The target is a phosphoesterase from Actinomycetota, possibly a single domain of it.

Target sequence: MRIGVISDTHVKTEEDLDRLTEIVHCHFKEINIILHSGDMVDLRVLEVLKDVAKTVAVRGNMDFPDTKKVLPEKIVVEVGGCKIGMMHGWGSPVDLPQRVRREFSDVDCIVFGHSHSFYNQVIDNVLLFNPGSAMDRAFTGQNSLGFLDIDESTDKNCGSISGKIVKI

Starting nanobody, numbered sequentially along the chain: QVQLQESGGGLVQPGGSLRLSCTASESISSLDVIGWYRQISGKERELVARINIPTSHTDYSDSVKGRFTITRDNTKNTVYLQMNSLKRGDTAVYYCNALRFAGGKLYDIWGQGTQVTVSS

Modelled complex:
């Protein structure tokens, strides 16, 4: 079971949307579901992603008001017996993973964004995963996206979940 | 829970054709994705073709593009794989697969598989 993970796309123009389409079709092949952890900003990002796979998203700080009306602030999904929390995040990037970790209980993984910095580490037995920003070309950022790979246990529990960051 | 029943496998000569069928126990309109995977002996299971149900977008692996066609019949809750110009390398167990996202959970549903053998 493979999950495509993308965040902080910040699509504002037709050129941005065309570039996103190229990135997603190049990297999100044979995936089962897409998670977008916020800051699209154009809702047409969801249309591009849904053409590739089922897409679940949360709102980010920079999303337009109309986007915020239709997207939740946080969500929990179950894939392959693993429970995955998702929220964008807030405030300073300092200790952001630790703050986001405290927002969920009884999950195997938490997907977040906001900092535009990729993150792939375990905190208190929970995988914290930030795919970074797929499209932010501001000054010094490294663009990236991610995958979560799940091996389902035969006892209906999460067998294993691991993350992979792909620099783009 | 949705169940998938495959049919139409068998023995065929190189250059021949087969049509696989996959019938769902519920409406295929309630699914997110339905399609076909195959497992060639000694290899991992690989995508052959699939339909994104909400958008009707189809995907094919490069190895079958132009030879295989996936279609659906909503009135029969059935998806078909038309396999033309079959090659010995198409010999595999073919599996129907569906994905359904409901109630915050992704359901991954597999059929039992049907054998396709391309041999003279």
């Amino acid at each position: 079971m493979r999950i495509g993970v993308i965040s902080d796309t910040h699509v504002k123009t037709e050129e941005d949307l065309d570039r996103l389409t190229e990135i997603v079709h190049c990297h999100f092949k044979e995936i089962n579901i897409i998670l977008h952890s916020g800051d699209m900003v154009d809702l047409r990002v969801l249309e591009v992603l849904k053409d590739v796979a089922k897409t679940v998203a949360v709102r980010g700080n920079m999303d337009f008001p109309d986007t915020k009306k239709v997207l939740p602030e946080k969500i929990v999904v179950e894939v392959g017996g693993c429970k995955i929390g998702m929220m964008h995040g807030w405030g300073s990037p300092v200790d952001l993973p630790q703050r986001v970790r405290r927002e969920f209980s009884d999950v195997d993984c938490i997907v977040f964004g906001h900092s535009h910095s990729f993150y792939n580490q375990v905190i208190d037995n929970v995988l914290l995963f930030n795919p970074g920003s797929a499209m932010d070309r501001a000054f010094t950022g490294q663009n990236s996206l991610g995958f979560l790979d799940i091996d389902e246990s035969t006892d209906k529990n999460c067998g294993s979940i691991s993350g992979k960051i792909v620099k783009i | 829970q949705v169940q998938l029943q495959e049919s139409g496998g068998g023995l065929v000569q190189p250059g021949g054709s087969l049509r696989l069928s996959c019938t769902a126990s519920e409406s295929i309109s309630s699914l997110d994705v339905i399609g076909w995977y195959r497992q060639i002996s000694g290899k991992e299971r690989e995508l052959v073709a699939r339909i994104n149900i909400p958008t009707s977008h189809t995907d094919y692996s490069d190895s079958v593009k132009g030879r295989f066609t996936i279609t659906r019949d909503n009135t029969k809750n059935t998806v078909y794989l038309q396999m033309n110009s079959l090659k010995r390398g198409d010999t595999a167990v073919y599996y129907c697969n569906a994905l359904r996202f409901a109630g915050g959970k992704l359901y991954d549903i597999w059929g039992q598989g049907t054998q396709v053998t391309v041999s003279s």

Every structure and binding outcome described here is a computational prediction, not a measurement.

Trial 1 puts asparagine in place of the binder's Leu99, in CDR3, and is predicted to bind better than the starting design. Leucine only rests against the target's Asn32, whereas asparagine hydrogen-bonds to it, probably a better match for a polar neighbour. The binder's Asp32 also gains contact with target Lys54, and its Asn52 bonds to the backbone of target Asp51. This variant becomes the incumbent, the design to beat.

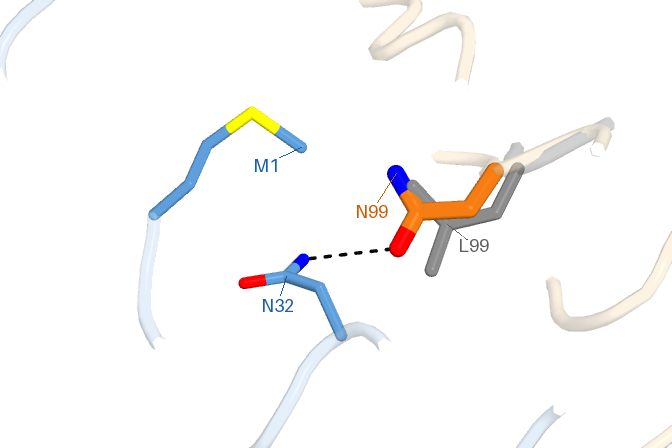
Asparagine in place of Leu99 near target Met1 and Asn32, with the old side chain gray, the new one orange and target residues blue. Dashes in these pictures mark polar contacts in a single prediction; the text counts only contacts that most of the models share.

Trial 2 combines tyrosine in place of Asp32, in CDR1, with asparagine in place of Asp108, in CDR3. It scores below the incumbent. Tyrosine keeps contact with target Lys54, touches Ala53 and hydrogen-bonds to the backbone of Lys50 and Ala53. Asn108 stays against target Met1 and adds a hydrogen bond to Glu152. The extra contacts do not explain the loss, though removing a negative charge beside Lys54 might.

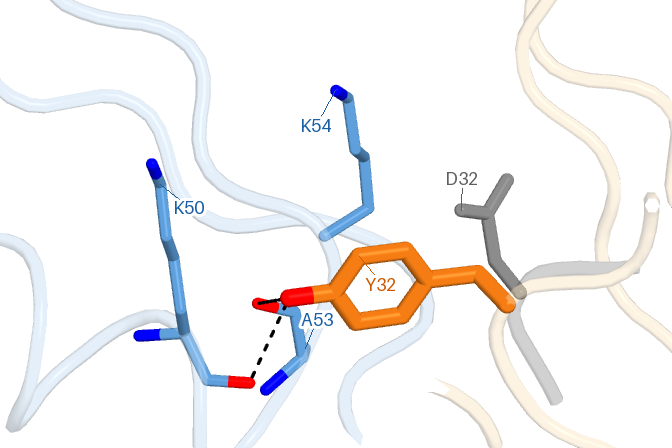
Tyrosine in place of Asp32, with target Lys50, Ala53 and Lys54.

Trial 3 tests asparagine in place of Asp108 alone and scores about level with the incumbent, which stays. The bond to target Glu152 forms again, but the binder's Asn52 loses its bond to target Asp51, and the two may cancel. This points to tyrosine as the liability in trial 2.

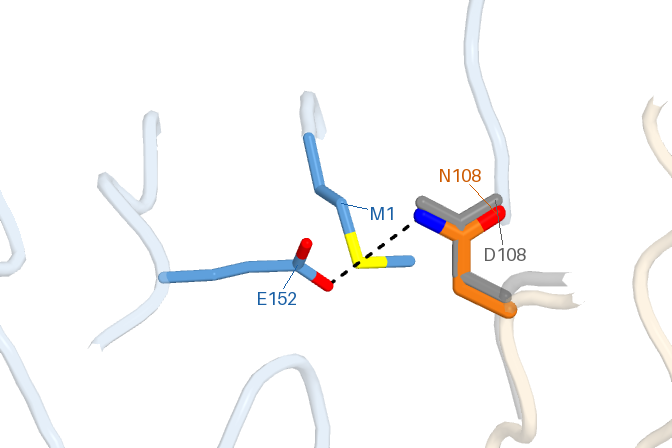
Asparagine in place of Asp108, with target Met1 and Glu152.

In trial 4, aspartate in place of Asn99 brings a large predicted loss. Where asparagine bonds to target Asn32, the variant has no reliable placement on the target at all. The side chains are similar in shape, so the added charge or the missing hydrogen-bond donor is the likely cause.

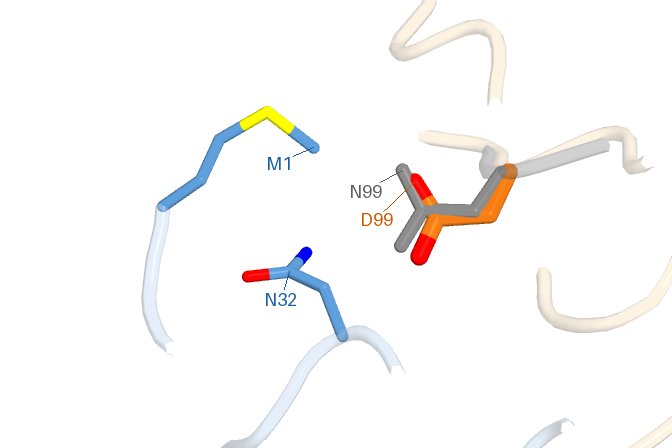
Aspartate in place of Asn99, overlaid on the earlier design's pose near target Met1 and Asn32.

Trial 5, with phenylalanine in place of Asn52 in CDR2, is predicted to bind far worse. Asparagine bonds to the backbone of target Lys50 and Asp51, at the end of a helix, which a phenyl ring cannot do. The nanobody docks differently, with the ring against target Val70, Leu71 and Pro72.

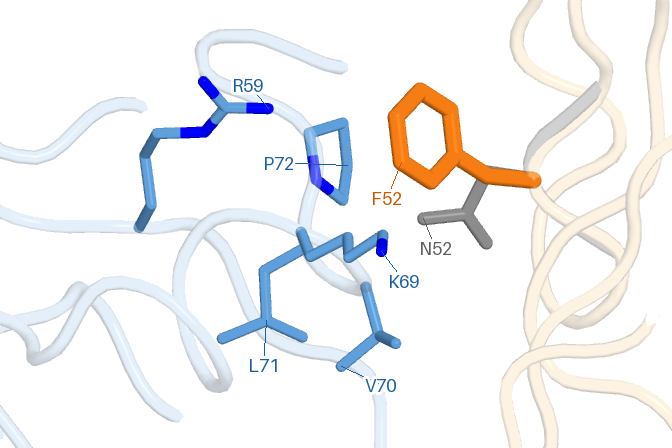
Phenylalanine in place of Asn52, with the old binder overlaid on the new pose near target Arg59, Lys69, Val70, Leu71 and Pro72.

Trial 6 pairs serine in place of Thr55, in CDR2, with asparagine in place of Asp108, for a predicted gain. Threonine only grazes target Lys50 and Asp51, while serine settles against Asp51 and hydrogen-bonds to its backbone. Asn108 again reaches target Glu152. Since that mutation alone makes little difference, serine probably supplies the gain, perhaps because its hydroxyl approaches more easily without the methyl group. Both mutations enter the incumbent.

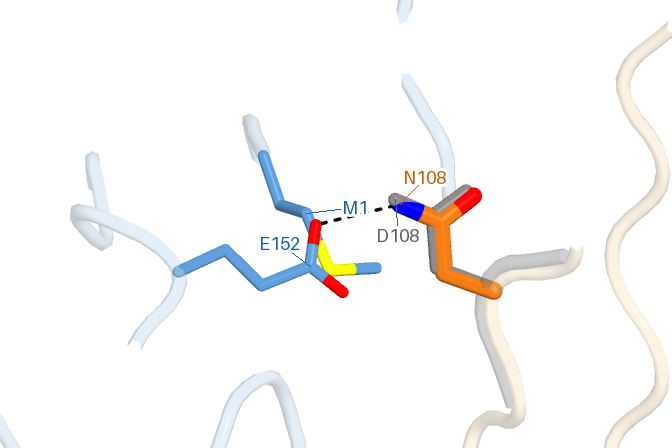
Asparagine in place of Asp108, beside target Met1 and Glu152.

With alanine in place of Val33, in CDR1, trial 7 scores above the incumbent and replaces it. Neither side chain makes lasting contact with the target, so the effect is presumably indirect. The binder's Asn52 gains contact with target Val52, but its Arg50 stops packing against target Glu30, and its Lys65 comes near the like-charged target Lys29. These mixed changes offer no clear explanation.

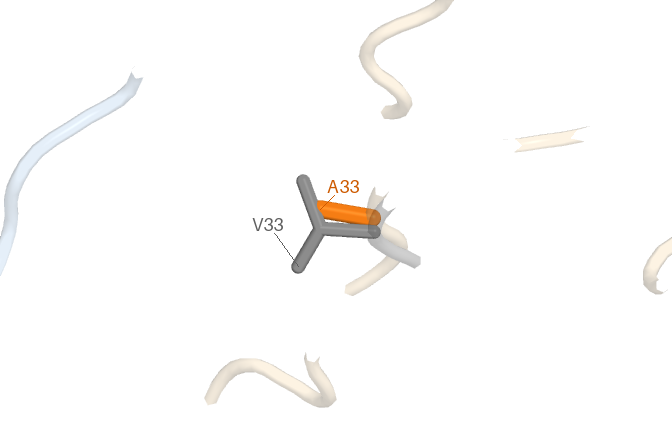
Alanine in place of Val33, with no target residue near enough to show.

Trial 8 has arginine in place of Ser55 and alanine in place of Gly104, in CDR3, and is predicted to bind worse. Arginine forms salt bridges with target Glu47 and Asp51 but lacks serine's backbone bond. The binder's Asn52 trades its bonds to target Lys50 and Asp51 for one to Val52, and its His57 meets target Asp51. Ala104 keeps the main-chain bond to target Glu78. The disturbed CDR2 bonds may outweigh the salt bridges, though neither mutation is tested alone.

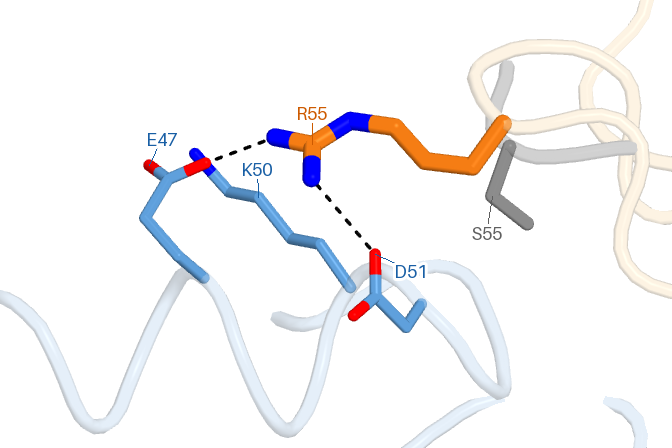
Arginine in place of Ser55, with target Glu47, Lys50 and Asp51.

Trial 9 puts phenylalanine in place of Asn52 in the present incumbent and scores far below it. This time the ring lies on target Val52 and Ala53. The bonds to the Lys50 and Asp51 backbone are again missing, and nonpolar contact seems a poor substitute.

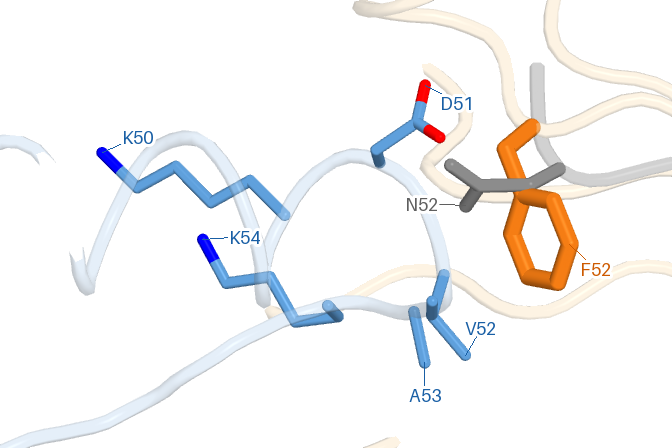
Phenylalanine in place of Asn52, with target Lys50 through Lys54.

Phenylalanine in place of Ser55 gives trial 10 a large predicted loss. The ring leans on target Lys50 and Asp51 but cannot supply serine's hydrogen bond. As in trial 8, the binder's Asn52 swaps its two backbone partners for target Val52, suggesting that bulk at position 55 displaces this neighbour.

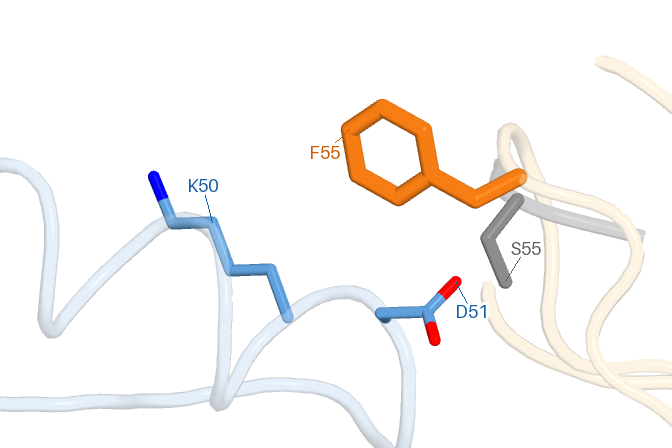
Phenylalanine in place of Ser55, with target Lys50 and Asp51.

Trial 11, asparagine in place of Asp32, is predicted to bind far worse. The side chain still touches target Lys54, but the nanobody shifts. With size nearly unchanged, the result suggests that negative charge helps here, even though the incumbent shows no salt bridge to that lysine.

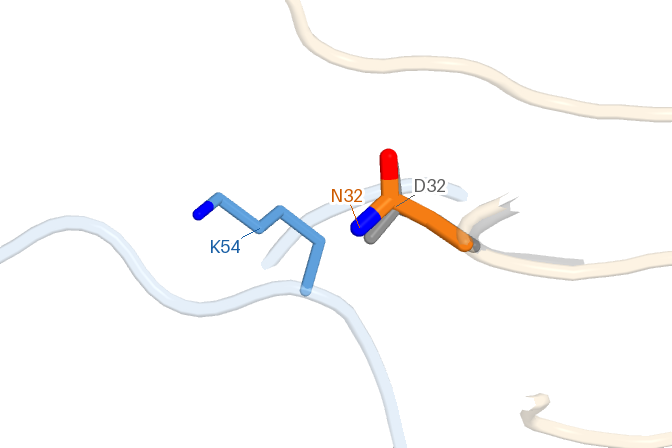
Asparagine in place of Asp32, with target Lys54.

Trial 12 carries alanine in place of Arg50, in CDR2, and phenylalanine in place of Leu106, in CDR3. The predicted loss is large. Alanine gives up arginine's hydrogen bond to the backbone of target Ile31 and finds no stable partner. Phenylalanine keeps leucine's contacts with target Met1, Asn32, Ile33 and Val79, and the main-chain bond to Glu78. The missing arginine is the more visible defect, but the ring could also fit poorly.

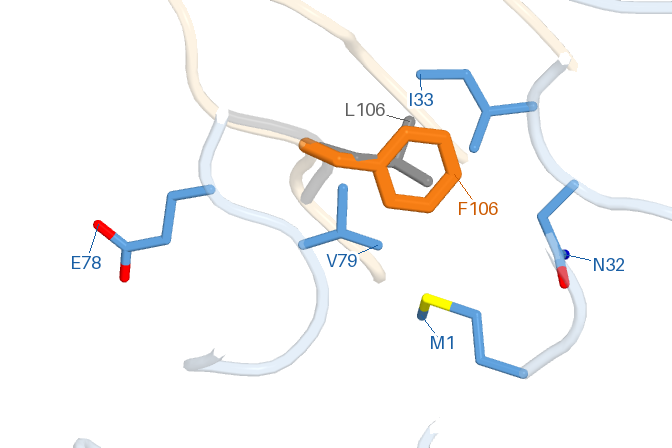
Phenylalanine in place of Leu106, with target Met1, Asn32, Ile33, Glu78 and Val79.

In trial 13, glycine in place of Asp32 scores far below the incumbent. The contact with target Lys54 disappears, and the nanobody adopts another pose, with the glycine backbone bonded to target Asn125. This again fits a role for aspartate in positioning CDR1.

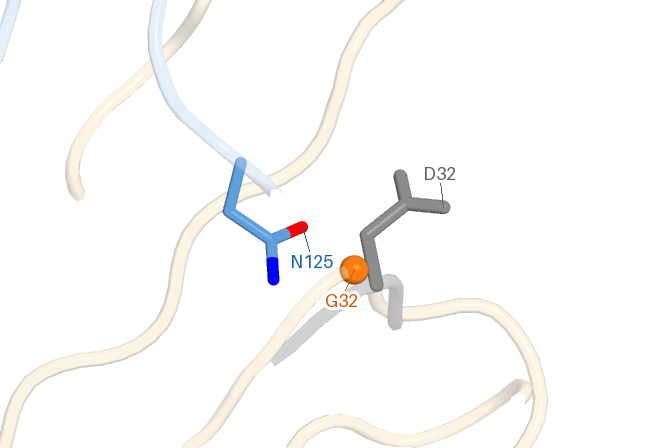
Glycine in place of Asp32, with the old binder overlaid on the new pose near target Asn125.

With aspartate in place of Leu106, trial 14 is predicted to bind far worse. Leucine covers a largely nonpolar patch around target Met1, Ile33 and Val79, whereas the variant yields no dependable docked structure. Burying a charge there, close to the acidic Glu78, is probably costly.

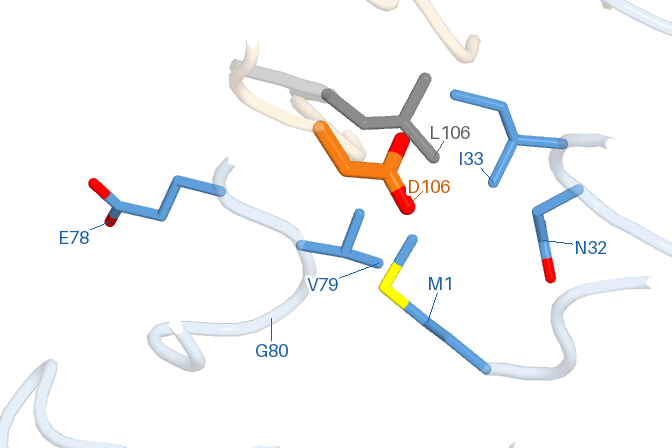
Aspartate in place of Leu106, overlaid on the earlier design's pose near target Met1, Asn32, Ile33, Glu78, Val79 and Gly80.

Trial 15 combines leucine in place of Asn52 with glutamine in place of Asn99 and scores far below the incumbent. Leucine touches target Asp51, Val52 and Ala53 without asparagine's backbone bonds, glutamine only brushes target Asn32, and the binder's Ser55 leaves target Asp51. New contacts, including a salt bridge from binder Asp32 to target Lys54 and a bond from binder Arg50 to the target's Val52 backbone, apparently do not compensate. Either mutation could be responsible.

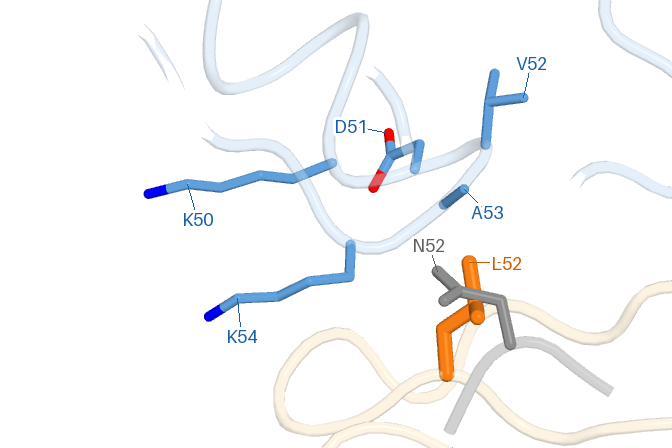
Leucine in place of Asn52, with target Lys50 through Lys54.

The best design is the incumbent from trial 7, carrying Ala33, Ser55, Asn99 and Asn108. It is predicted to bind far better than the starting nanobody, with a confidently modelled interface.

Final sequence: QVQLQESGGGLVQPGGSLRLSCTASESISSLDAIGWYRQISGKERELVARINIPSSHTDYSDSVKGRFTITRDNTKNTVYLQMNSLKRGDTAVYYCNANRFAGGKLYNIWGQGTQVTVSS

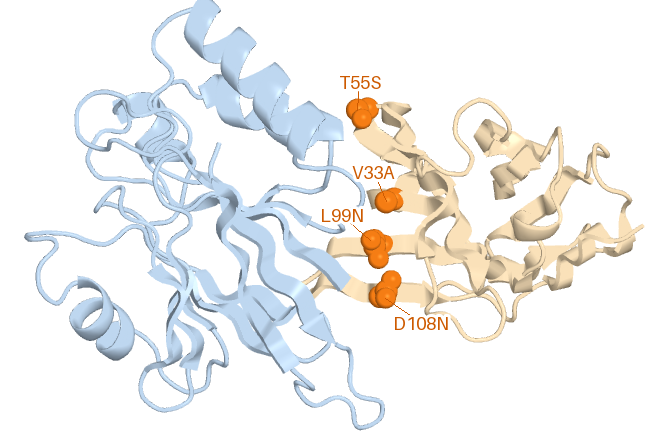
The final complex, with the target pale blue, the binder pale orange and side chains that differ from the start as orange spheres.

Against this target, the predictions favor a CDR3 that covers nonpolar strand residues. The binder's Leu106 lies on target Met1, Ile33 and Val79, and its Phe101, never varied, on Ile33, Lys54, Val56 and Val77. Binder positions 104 and 106 make main-chain bonds to target Glu78, and Lys105 adds a salt bridge to it. Position 99 does best as asparagine, bonded to target Asn32, while 108 accepts aspartate or asparagine.

In CDR2, they favor compact polar side chains that reach the target's backbone: Asn52 to Lys50 and Asp51, and Ser55 to Asp51. The binder's Arg50, bonded to target Ile31, also looks worth keeping. In CDR1, they favor Asp32 beside target Lys54, and alanine over valine at 33. They disfavor bulky or nonpolar replacements at binder positions 52 and 55, aspartate at 99 or 106, and removal of the charge at 32, even when a replacement brings new contacts.